The target was 2-amino-4-hydroxy-6-hydroxymethyldihydropteridine pyrophosphokinase from Bacteroidota.

Target sequence: MVSVYLLLGSNLGNRQMFLQQAADYISAQVRSIQTKSGVYETQSWGKTDLPDYLNQVLLIQTQLSAEDLLNNILAIELLLGRERLEKWGARTIDIDILFYGDEIINKPNLVVPHPELHNRRFTLEPLAEIAPNFVHPLLQTTINELKNDLQDKSDVKKIYF

Starting nanobody, numbered sequentially along the chain: EVQLLESGGGLVQPGGSLRLSCAASGFAVGRILVYWVRQAPGKGPEWVSTIIPMTGAGYYADSVKGRFTISRDNSKNTLYLQMNSLRAEDTAVYYCAKRMRNYRLEYRDYRGQGTLVTVSS

Co-folded model of the target and the binder:
């Protein structure tokens, strides 16, 4: 049984619906979703024609290997983005593995911890909400410390319902 | 080297059945996302069916749900699409496709040459 942090992202269509549907598919594929962060929106201030990104972090428990988990994630992304196949690789939902326990994995198709997570406010804000004291196994600092040291000036805000 | 070889297409009457096969090499179909896409003449590609790698659960486009069944045989490293109650609108080139992600988190999709299914009376 391994604790895994996943980052969900959507910037196309009914973004919140896609986050919920992704979580539902993940719940059917893993042992449990233990914790969900709130949903965060990254403000673009009109810099793109696409909607602003929504992001959410999930803490899950699974018996799947990191590669098997990745392959199930790819299937979920395909299912939720299936009507956009005219652009190979286009998708309405992104699901990234941030951490797989305390493992360090460096394979052509899978790098864990996610190599950019410590540079991205849209990742660290939701992650720090649910795991502020988790220690990055490579950088040997807590998530909250990584967030406090960020140079990413993106405007990321938690959305309340 | 990754290869996907589709077979089993042909000419069939409306209401008939066909079983498509996709023989894979260079990866294991039971562990990697493999799925069916079709492309009718003059149209863009349309997703048909996906099988979840580890659970084996199948998902289908609304247009084929109830008529098509995706399956696999891991010992033969082969993906199948059983197509029943075929209709003229099912006429297309059918491809099996593989999706994977590189370490930069960019998707790479591969497909075979396809197999033609023609549904005509």
């Amino acid at each position: 049984m391994v604790s895994v942090y996943l980052l969900l992202g959507s910037n196309l269509g009914n973004r919140q619906m896609f986050l919920q549907q992704a979580a539902d598919y993940i719940s059917a594929q893993v042992r449990s979703i233990q914790t969900k962060s709130g949903v965060y929106e990254t403000q673009s201030w009109g810099k793109t024609d696409l909607p602003d990104y929504l992001n959410q972090v999930l803490l899950i428990q699974t018996q799947l290997s990191a590669e098997d988990l990745l392959n199930n994630i790819l299937a979920i992304e395909l299912l939720l983005g299936r009507e956009r196949l005219e652009k190979w690789g286009a998708r309405t939902i992104d699901i990234d593995i941030l951490f797989y326990g305390d493992e360090i994995i460096n394979k052509p198709n899978l790098v864990v911890p996610h190599p950019e997570l410590h540079n991205r406010r849209f990742t660290l804000e939701p992650l720090a909400e649910i795991a502020p004291n988790f220690v990055h196994p490579l950088l040997q600092t807590t998530i909250n410390e990584l967030k406090n040291d960020l140079q990413d000036k993106s405007d990321v805000k938690k959305i309340y319902f | 080297e990754v290869q996907l070889l589709e077979s089993g297409g042909g000419l069939v009457q409306p209401g008939g059945s066909l079983r498509l096969s996709c023989a894979a090499s260079g990866f294991a179909v039971g562990r990697i996302l493999v799925y069916w896409v079709r492309q009718a003449p003059g149209k863009g590609p349309e997703w048909v069916s996906t099988i979840i790698p580890m659970t084996g659960a199948g998902y289908y486009a609304d247009s084929v749900k109830g008529r098509f069944t995706i399956s696999r045989d891991n010992s033969k490293n082969t993906l199948y699409l059983q197509m029943n109650s075929l209709r003229a609108e099912d006429t297309a080139v059918y491809y099996c496709a593989k999706r994977m992600r590189n370490y930069r988190l960019e998707y790479r999709d591969y497909r075979g040459q396809g197999t033609l299914v023609t549904v005509s009376s």

All structures and outcomes reported here came from computed predictions of the interface, and none was measured.

## Round 1: M100T

M100T replaced a CDR3 methionine that only grazed target L74 and N109. The model suggested that the substitution enhanced recognition of the target, and the variant became the parent, the design on which further substitutions were made. T100 kept a marginal contact with target L74, while binder Y103 left target V111. These contacts did not explain the gain.

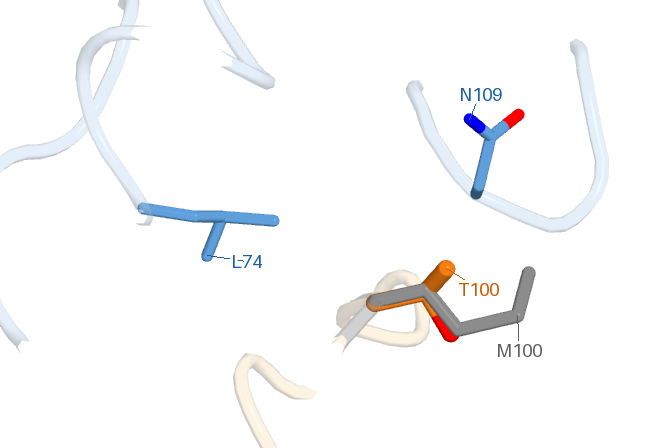
M100T beside target L74 and N109, with the old side chain in gray, the new one in orange and target residues in blue. Dashes in these pictures mark polar contacts in a single prediction; the text follows the consensus of the predictions, so the two can differ.

## Round 2: R31D

R31D reversed the charge of a CDR1 arginine that formed a salt bridge with target D68 and a backbone hydrogen bond to target N71. The model expected binding to fall sharply, and R31 was retained. No reliable pose emerged, probably because aspartate turned the attraction to D68 into repulsion.

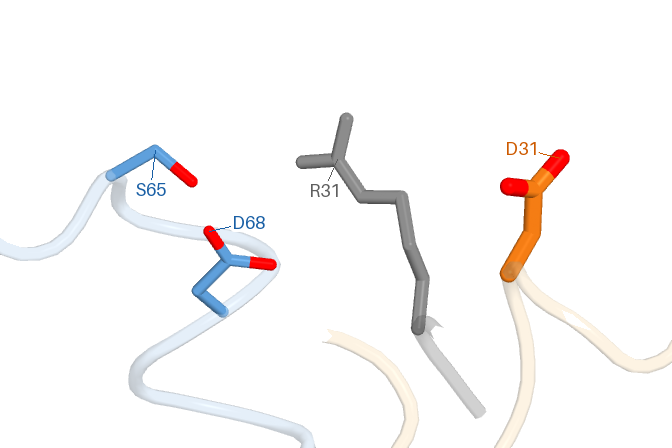
R31D with target S65 and D68.

## Round 3: L33F

This round tested L33F in CDR1, where leucine lay against target helix residues L74, A75 and L78. Predicted binding dropped steeply, so the parent was kept. The variant could not be placed with confidence. Although phenylalanine is also hydrophobic, its larger, rigid ring may not have fitted against the helix.

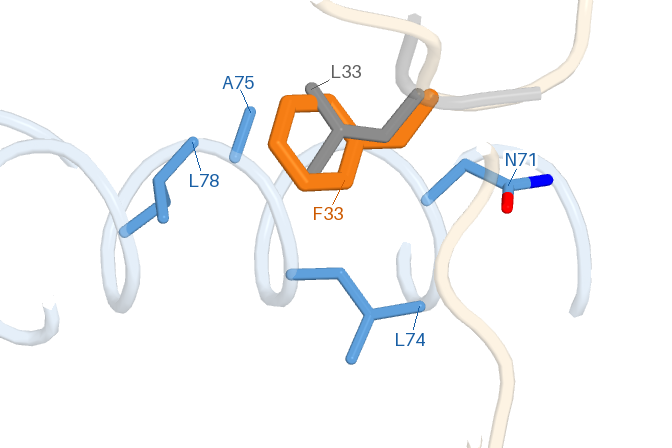
L33F with target N71, L74, A75 and L78.

## Round 4: Y107F

Y107F removed the hydroxyl from a CDR3 tyrosine that hydrogen-bonded to target E77 and contacted target L74, G89 and R91. In predicted binding, the parent held a large advantage and was retained. The variant's pose was uncertain. Because the ring was preserved, loss of the bond to E77 was the likeliest cause.

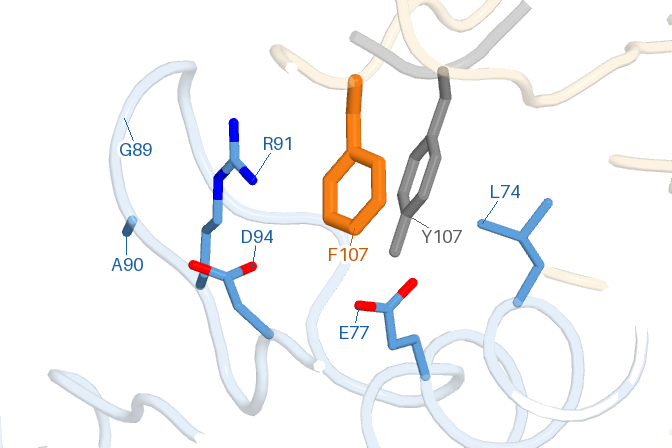
Y107F among target residues including L74, E77, G89 and R91.

## Round 5: R101W

R101W replaced a CDR3 arginine that formed salt bridges with target E77 and D96. The arginine also hydrogen-bonded to the target's I95 backbone, touched its L74 and lay near its like-charged R91. The model suggested that the substitution severely hindered recognition, and it was discarded. No dependable complex was obtained. A bulky, neutral indole presumably could not replace arginine's pairing with the acidic residues.

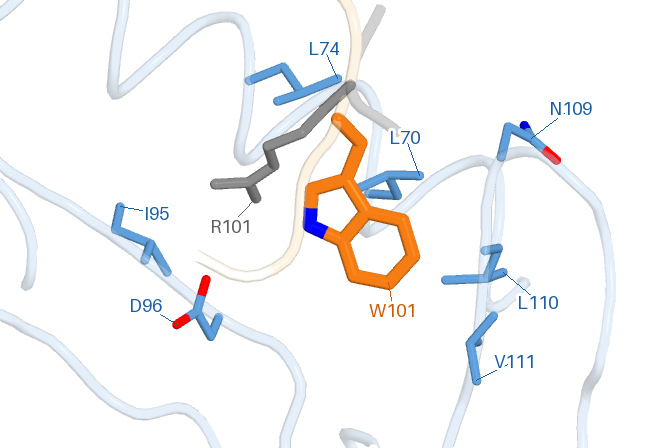
R101W among target residues including L74, I95, D96 and V111.

## Round 6: P53S

P53S exchanged a CDR2 proline, which rested on target N71, for a small polar residue. Binding was expected to fall, and proline was kept. The model did not settle on a pose. Proline restricts the backbone, so serine may have loosened the loop while also offering less nonpolar surface.

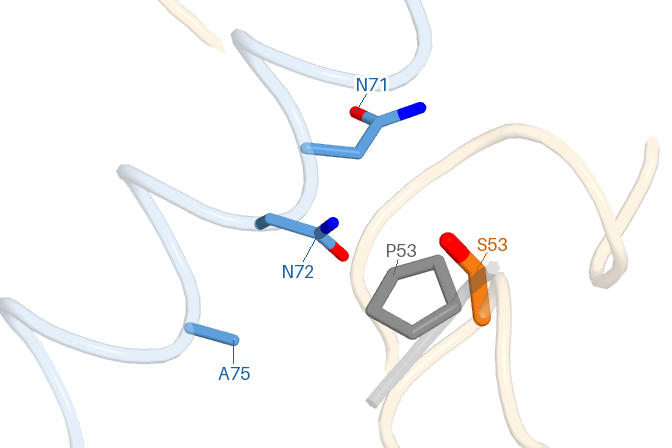
P53S with target N71, N72 and A75.

## Round 7: M54G

M54G removed the side chain of a CDR2 methionine that contacted target L64, D68 and N72 and made a backbone hydrogen bond to N72. Binding dropped according to the model, and the parent stood. G54 made no persistent contact with the target. Glycine offered nothing in place of the lost packing, and its flexibility may have disrupted the backbone bond.

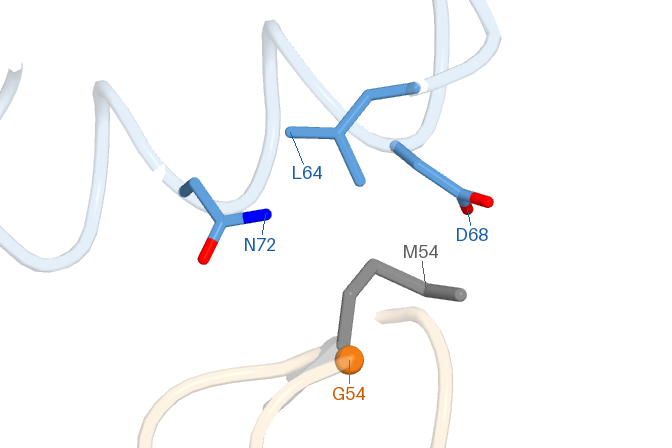
M54G with target L64, D68 and N72.

## Round 8: I32H

I32H altered a CDR1 isoleucine that only brushed target N71. Variant and parent were about tied in predicted binding, and the substitution was not carried forward. H32 touched N71 just as lightly, while binder Y103 regained its contact with target V111. Position 32 appeared to contribute little to the interface.

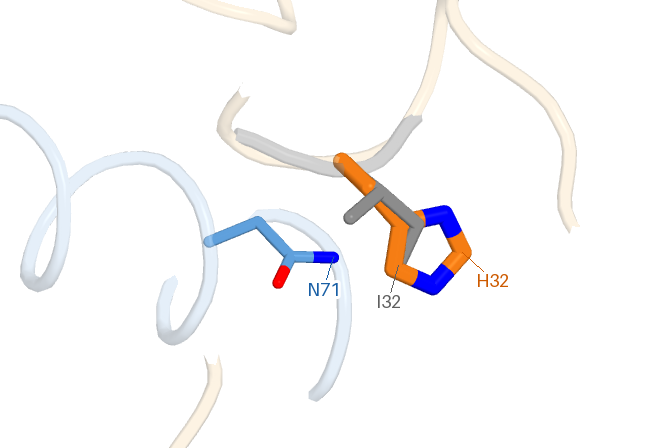
I32H beside target N71.

## Round 9: I32S

I32S placed a smaller, polar residue at the same CDR1 position, where isoleucine lightly touched target N71. The model suggested that recognition was essentially unaffected, and I32 remained. Serine made the same glancing contact. The similar results for isoleucine, histidine and serine implied tolerance of both size and polarity here.

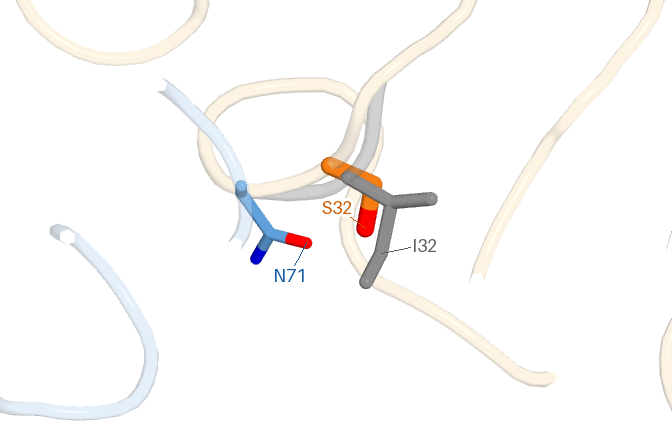
I32S beside target N71.

## Round 10: R31Y

R31Y put a neutral aromatic residue in place of the CDR1 arginine that paired with target D68 and bonded through its backbone to target N71. The model expected a large fall in binding, and the parent was retained. The new contacts could not be assigned reliably. Together with R31D, this suggested that the positive charge itself mattered and that avoiding repulsion was not enough.

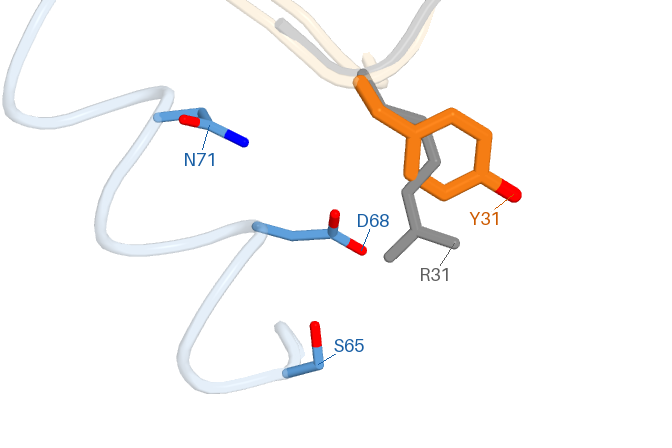
R31Y laid onto the parent's pose, with target S65, D68 and N71.

## Round 11: P53E

This round tested P53E, an acidic replacement for the CDR2 proline lying against target N71. Modelled binding dropped sharply, and the substitution was set aside. No trustworthy pose resulted. Glutamate removed proline's backbone constraint and may also have brought extra length and a negative charge too close to target D68.

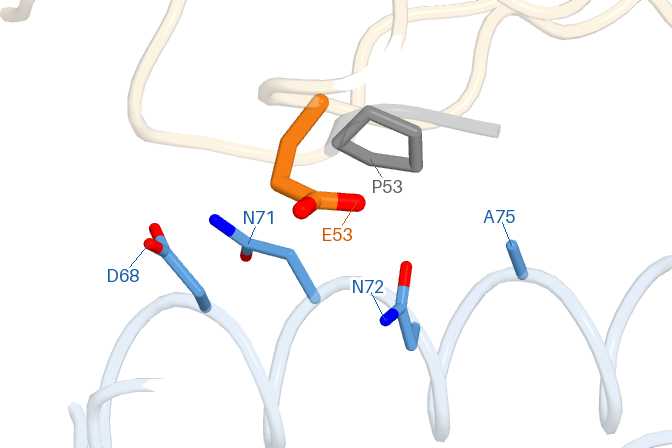
P53E with target D68, N71, N72 and A75.

## Round 12: P53D

P53D introduced the shorter acidic residue where the same proline met target N71. The predicted advantage went to the parent, which was kept. D53 made a backbone hydrogen bond to target N72 but sat near the like-charged target D68. Binder I52 gained contacts with target Q29 and A75, whereas binder T50 and M54 lost their packing against target L78 and N72, respectively. Repulsion and a shifted loop probably outweighed the gains.

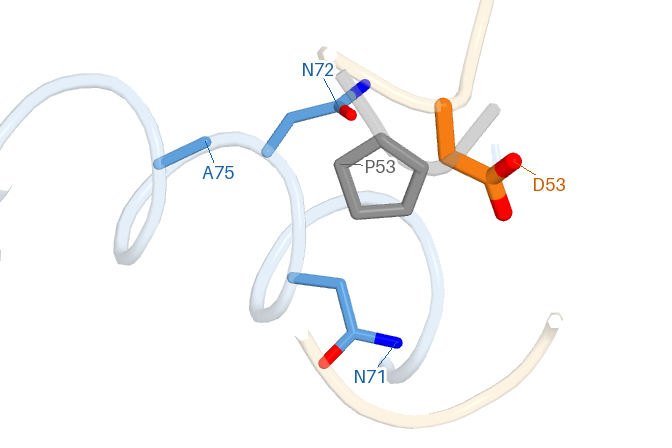
P53D with target N71, N72 and A75.

## Round 13: M54S

M54S shortened the CDR2 methionine that lay across target L64, D68 and N72, with its backbone bonded to N72. The model suggested enhanced recognition, and M100T/M54S became the parent. S54 kept the backbone bond and added a side-chain hydrogen bond to N72. Binder I52 gained contact with target Q29, while binder T50 left target L78. Since glycine had fared worse than methionine, the benefit probably came from the hydroxyl rather than from small size alone.

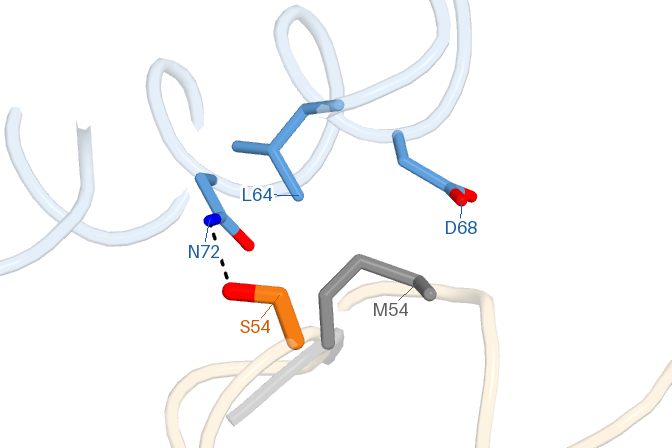
M54S with target L64, D68 and N72.

## Round 14: R99S

R99S replaced a CDR3 arginine that made only faint contact with target L74 and L78. Binding was expected to fall steeply, so R99 stayed. The variant had no well-defined pose, and the arginine's sparse contacts did not account for the loss. It may have supported the conformation of CDR3 or supplied favorable charge near acidic target residues.

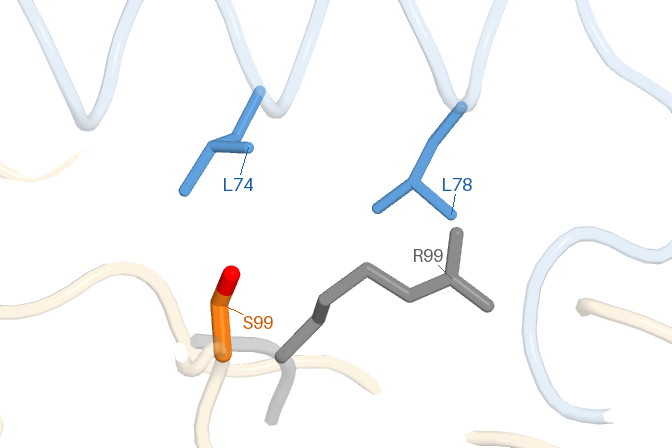
R99S with target L74 and L78.

## Round 15: S54H

S54H was tested at the CDR2 serine whose backbone and side chain both bonded to target N72. Predicted binding dropped, and serine was retained. H54 lay against target L64 and D68 without the bonds to N72. Binder R31 switched its salt bridge from target D68 to E67, and binder R99 settled onto target L74 and L78. Binder I52 and Y59 lost contact with target Q29 and Y25, respectively. The ring seemed to shift the interface, with new packing that did not repay the lost hydrogen bonds.

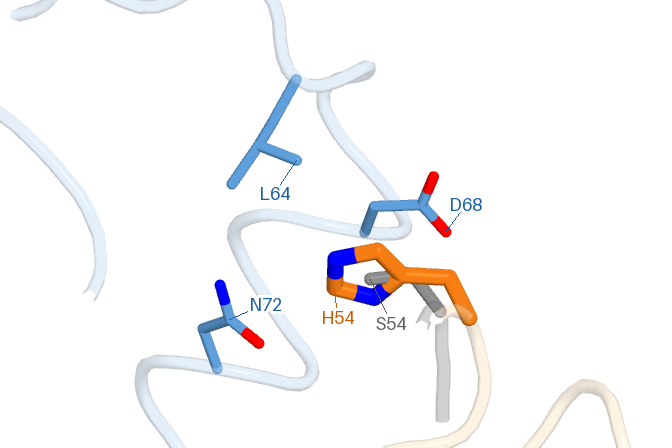
S54H with the parent laid onto the variant's pose, showing target L64, D68 and N72.

## Round 16: L33K

L33K introduced a positive charge where the CDR1 leucine met target L74, A75 and L78. Predicted binding strongly favored the parent, which was kept. The model could not position the variant reliably. Burying a charge against this nonpolar patch was probably costly, and together with L33F the result pointed to a need for both hydrophobicity and a suitable shape.

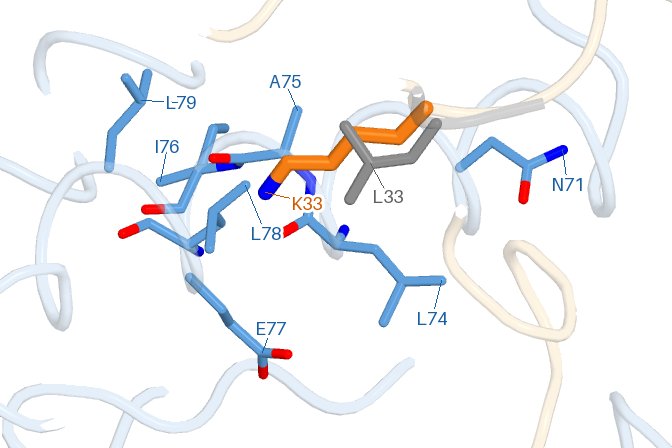
L33K laid onto the parent's pose, with target residues including L74, A75 and L78.

## Round 17: R31D

R31D was applied to the M100T/M54S parent, in which the CDR1 arginine still paired with target D68 and made a backbone hydrogen bond to target N71. The model suggested that it hindered recognition, and R31 was retained. D31 kept the backbone bond but not the salt bridge. Binder S54 gained contact with target D68 but lost its backbone bond to target N72, and binder Y59 gained a hydrogen bond to target Q29. Binder L33 and I52 parted from target L78 and Q29, respectively. Loss of the charge pair again seemed responsible, although the penalty was smaller than in round 2.

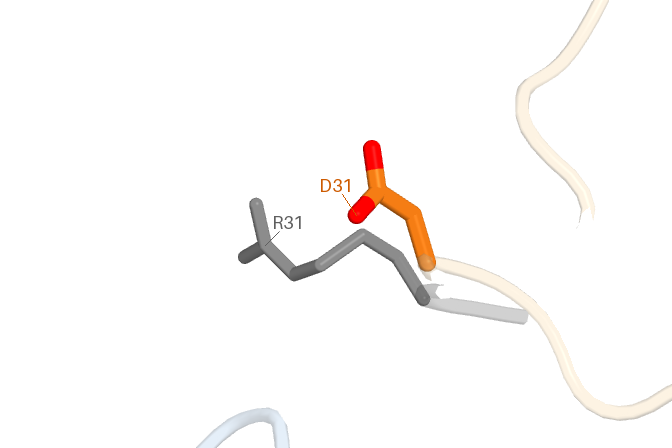
R31D with the parent laid onto the variant's pose and no target residue near enough to be drawn.

## Round 18: I52F

I52F enlarged a CDR2 isoleucine that rested against target Q29. The variant held a large advantage over the parent in predicted binding and was carried forward. F52 contacted target Y25, Q29, A75, I76 and L79. Binder T50 returned to target L78, and binder S54 gained contact with target L64 and a hydrogen bond to the target's Q29 backbone. The ring probably filled a largely nonpolar groove between target helices and seated CDR2 more closely.

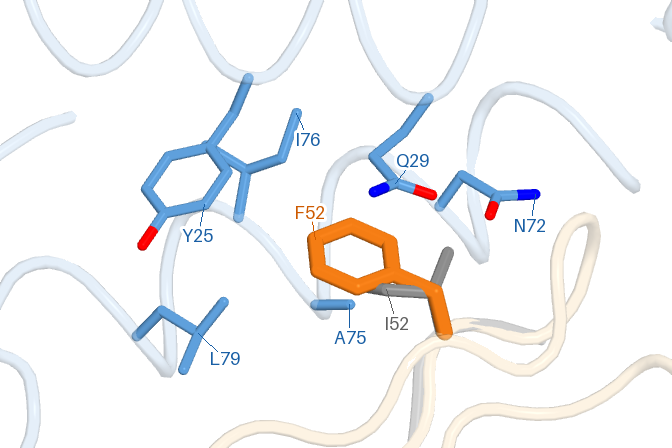
I52F with target Y25, Q29, N72, A75, I76 and L79.

## Final design

The best design overall was I52F/M54S/M100T. Its interface was modelled with confidence, and its predicted binding was far better than that of the starting nanobody.

Final sequence: EVQLLESGGGLVQPGGSLRLSCAASGFAVGRILVYWVRQAPGKGPEWVSTIFPSTGAGYYADSVKGRFTISRDNSKNTLYLQMNSLRAEDTAVYYCAKRTRNYRLEYRDYRGQGTLVTVSS

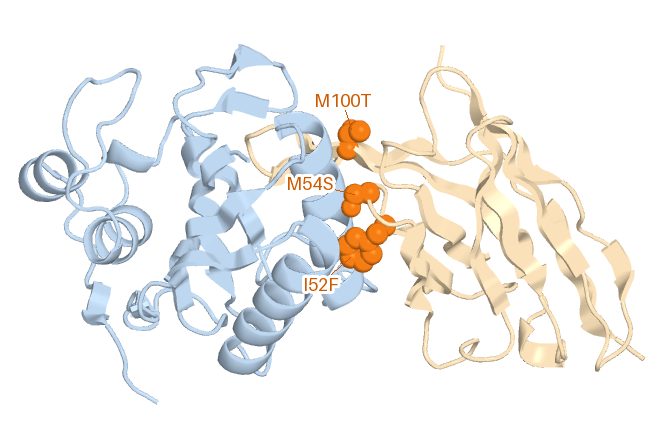
The final complex, with the target in pale blue, the binder in pale orange and side chains that differ from the start as orange spheres.

## What the predictions favored

The predictions favored a binder that covered the nonpolar face of the target helix bearing L74, A75, L78 and L79. Leucine suited binder position 33, and an aromatic ring at position 52 extended the packing toward target Y25 and I76. Binder Y35, W47, T50 and Y59 also lined this surface but were not varied.

Around that patch, the preferred side chains matched specific polar partners. Binder R31 paired with target D68, binder R101 with target E77 and D96, and the hydroxyl of binder Y107 with target E77. In CDR2, proline was favored at position 53, followed by a serine able to hydrogen-bond to target N72. In CDR3, R99 and T100 were preferred for reasons the contacts did not reveal, whereas CDR1 position 32 tolerated both replacements tested.

The predictions argued against removing the binder's positive charges at 31, 99 or 101, or its hydroxyl at 107. They also disfavored phenylalanine or lysine at 33, serine or an acidic residue at 53, and glycine or histidine at 54.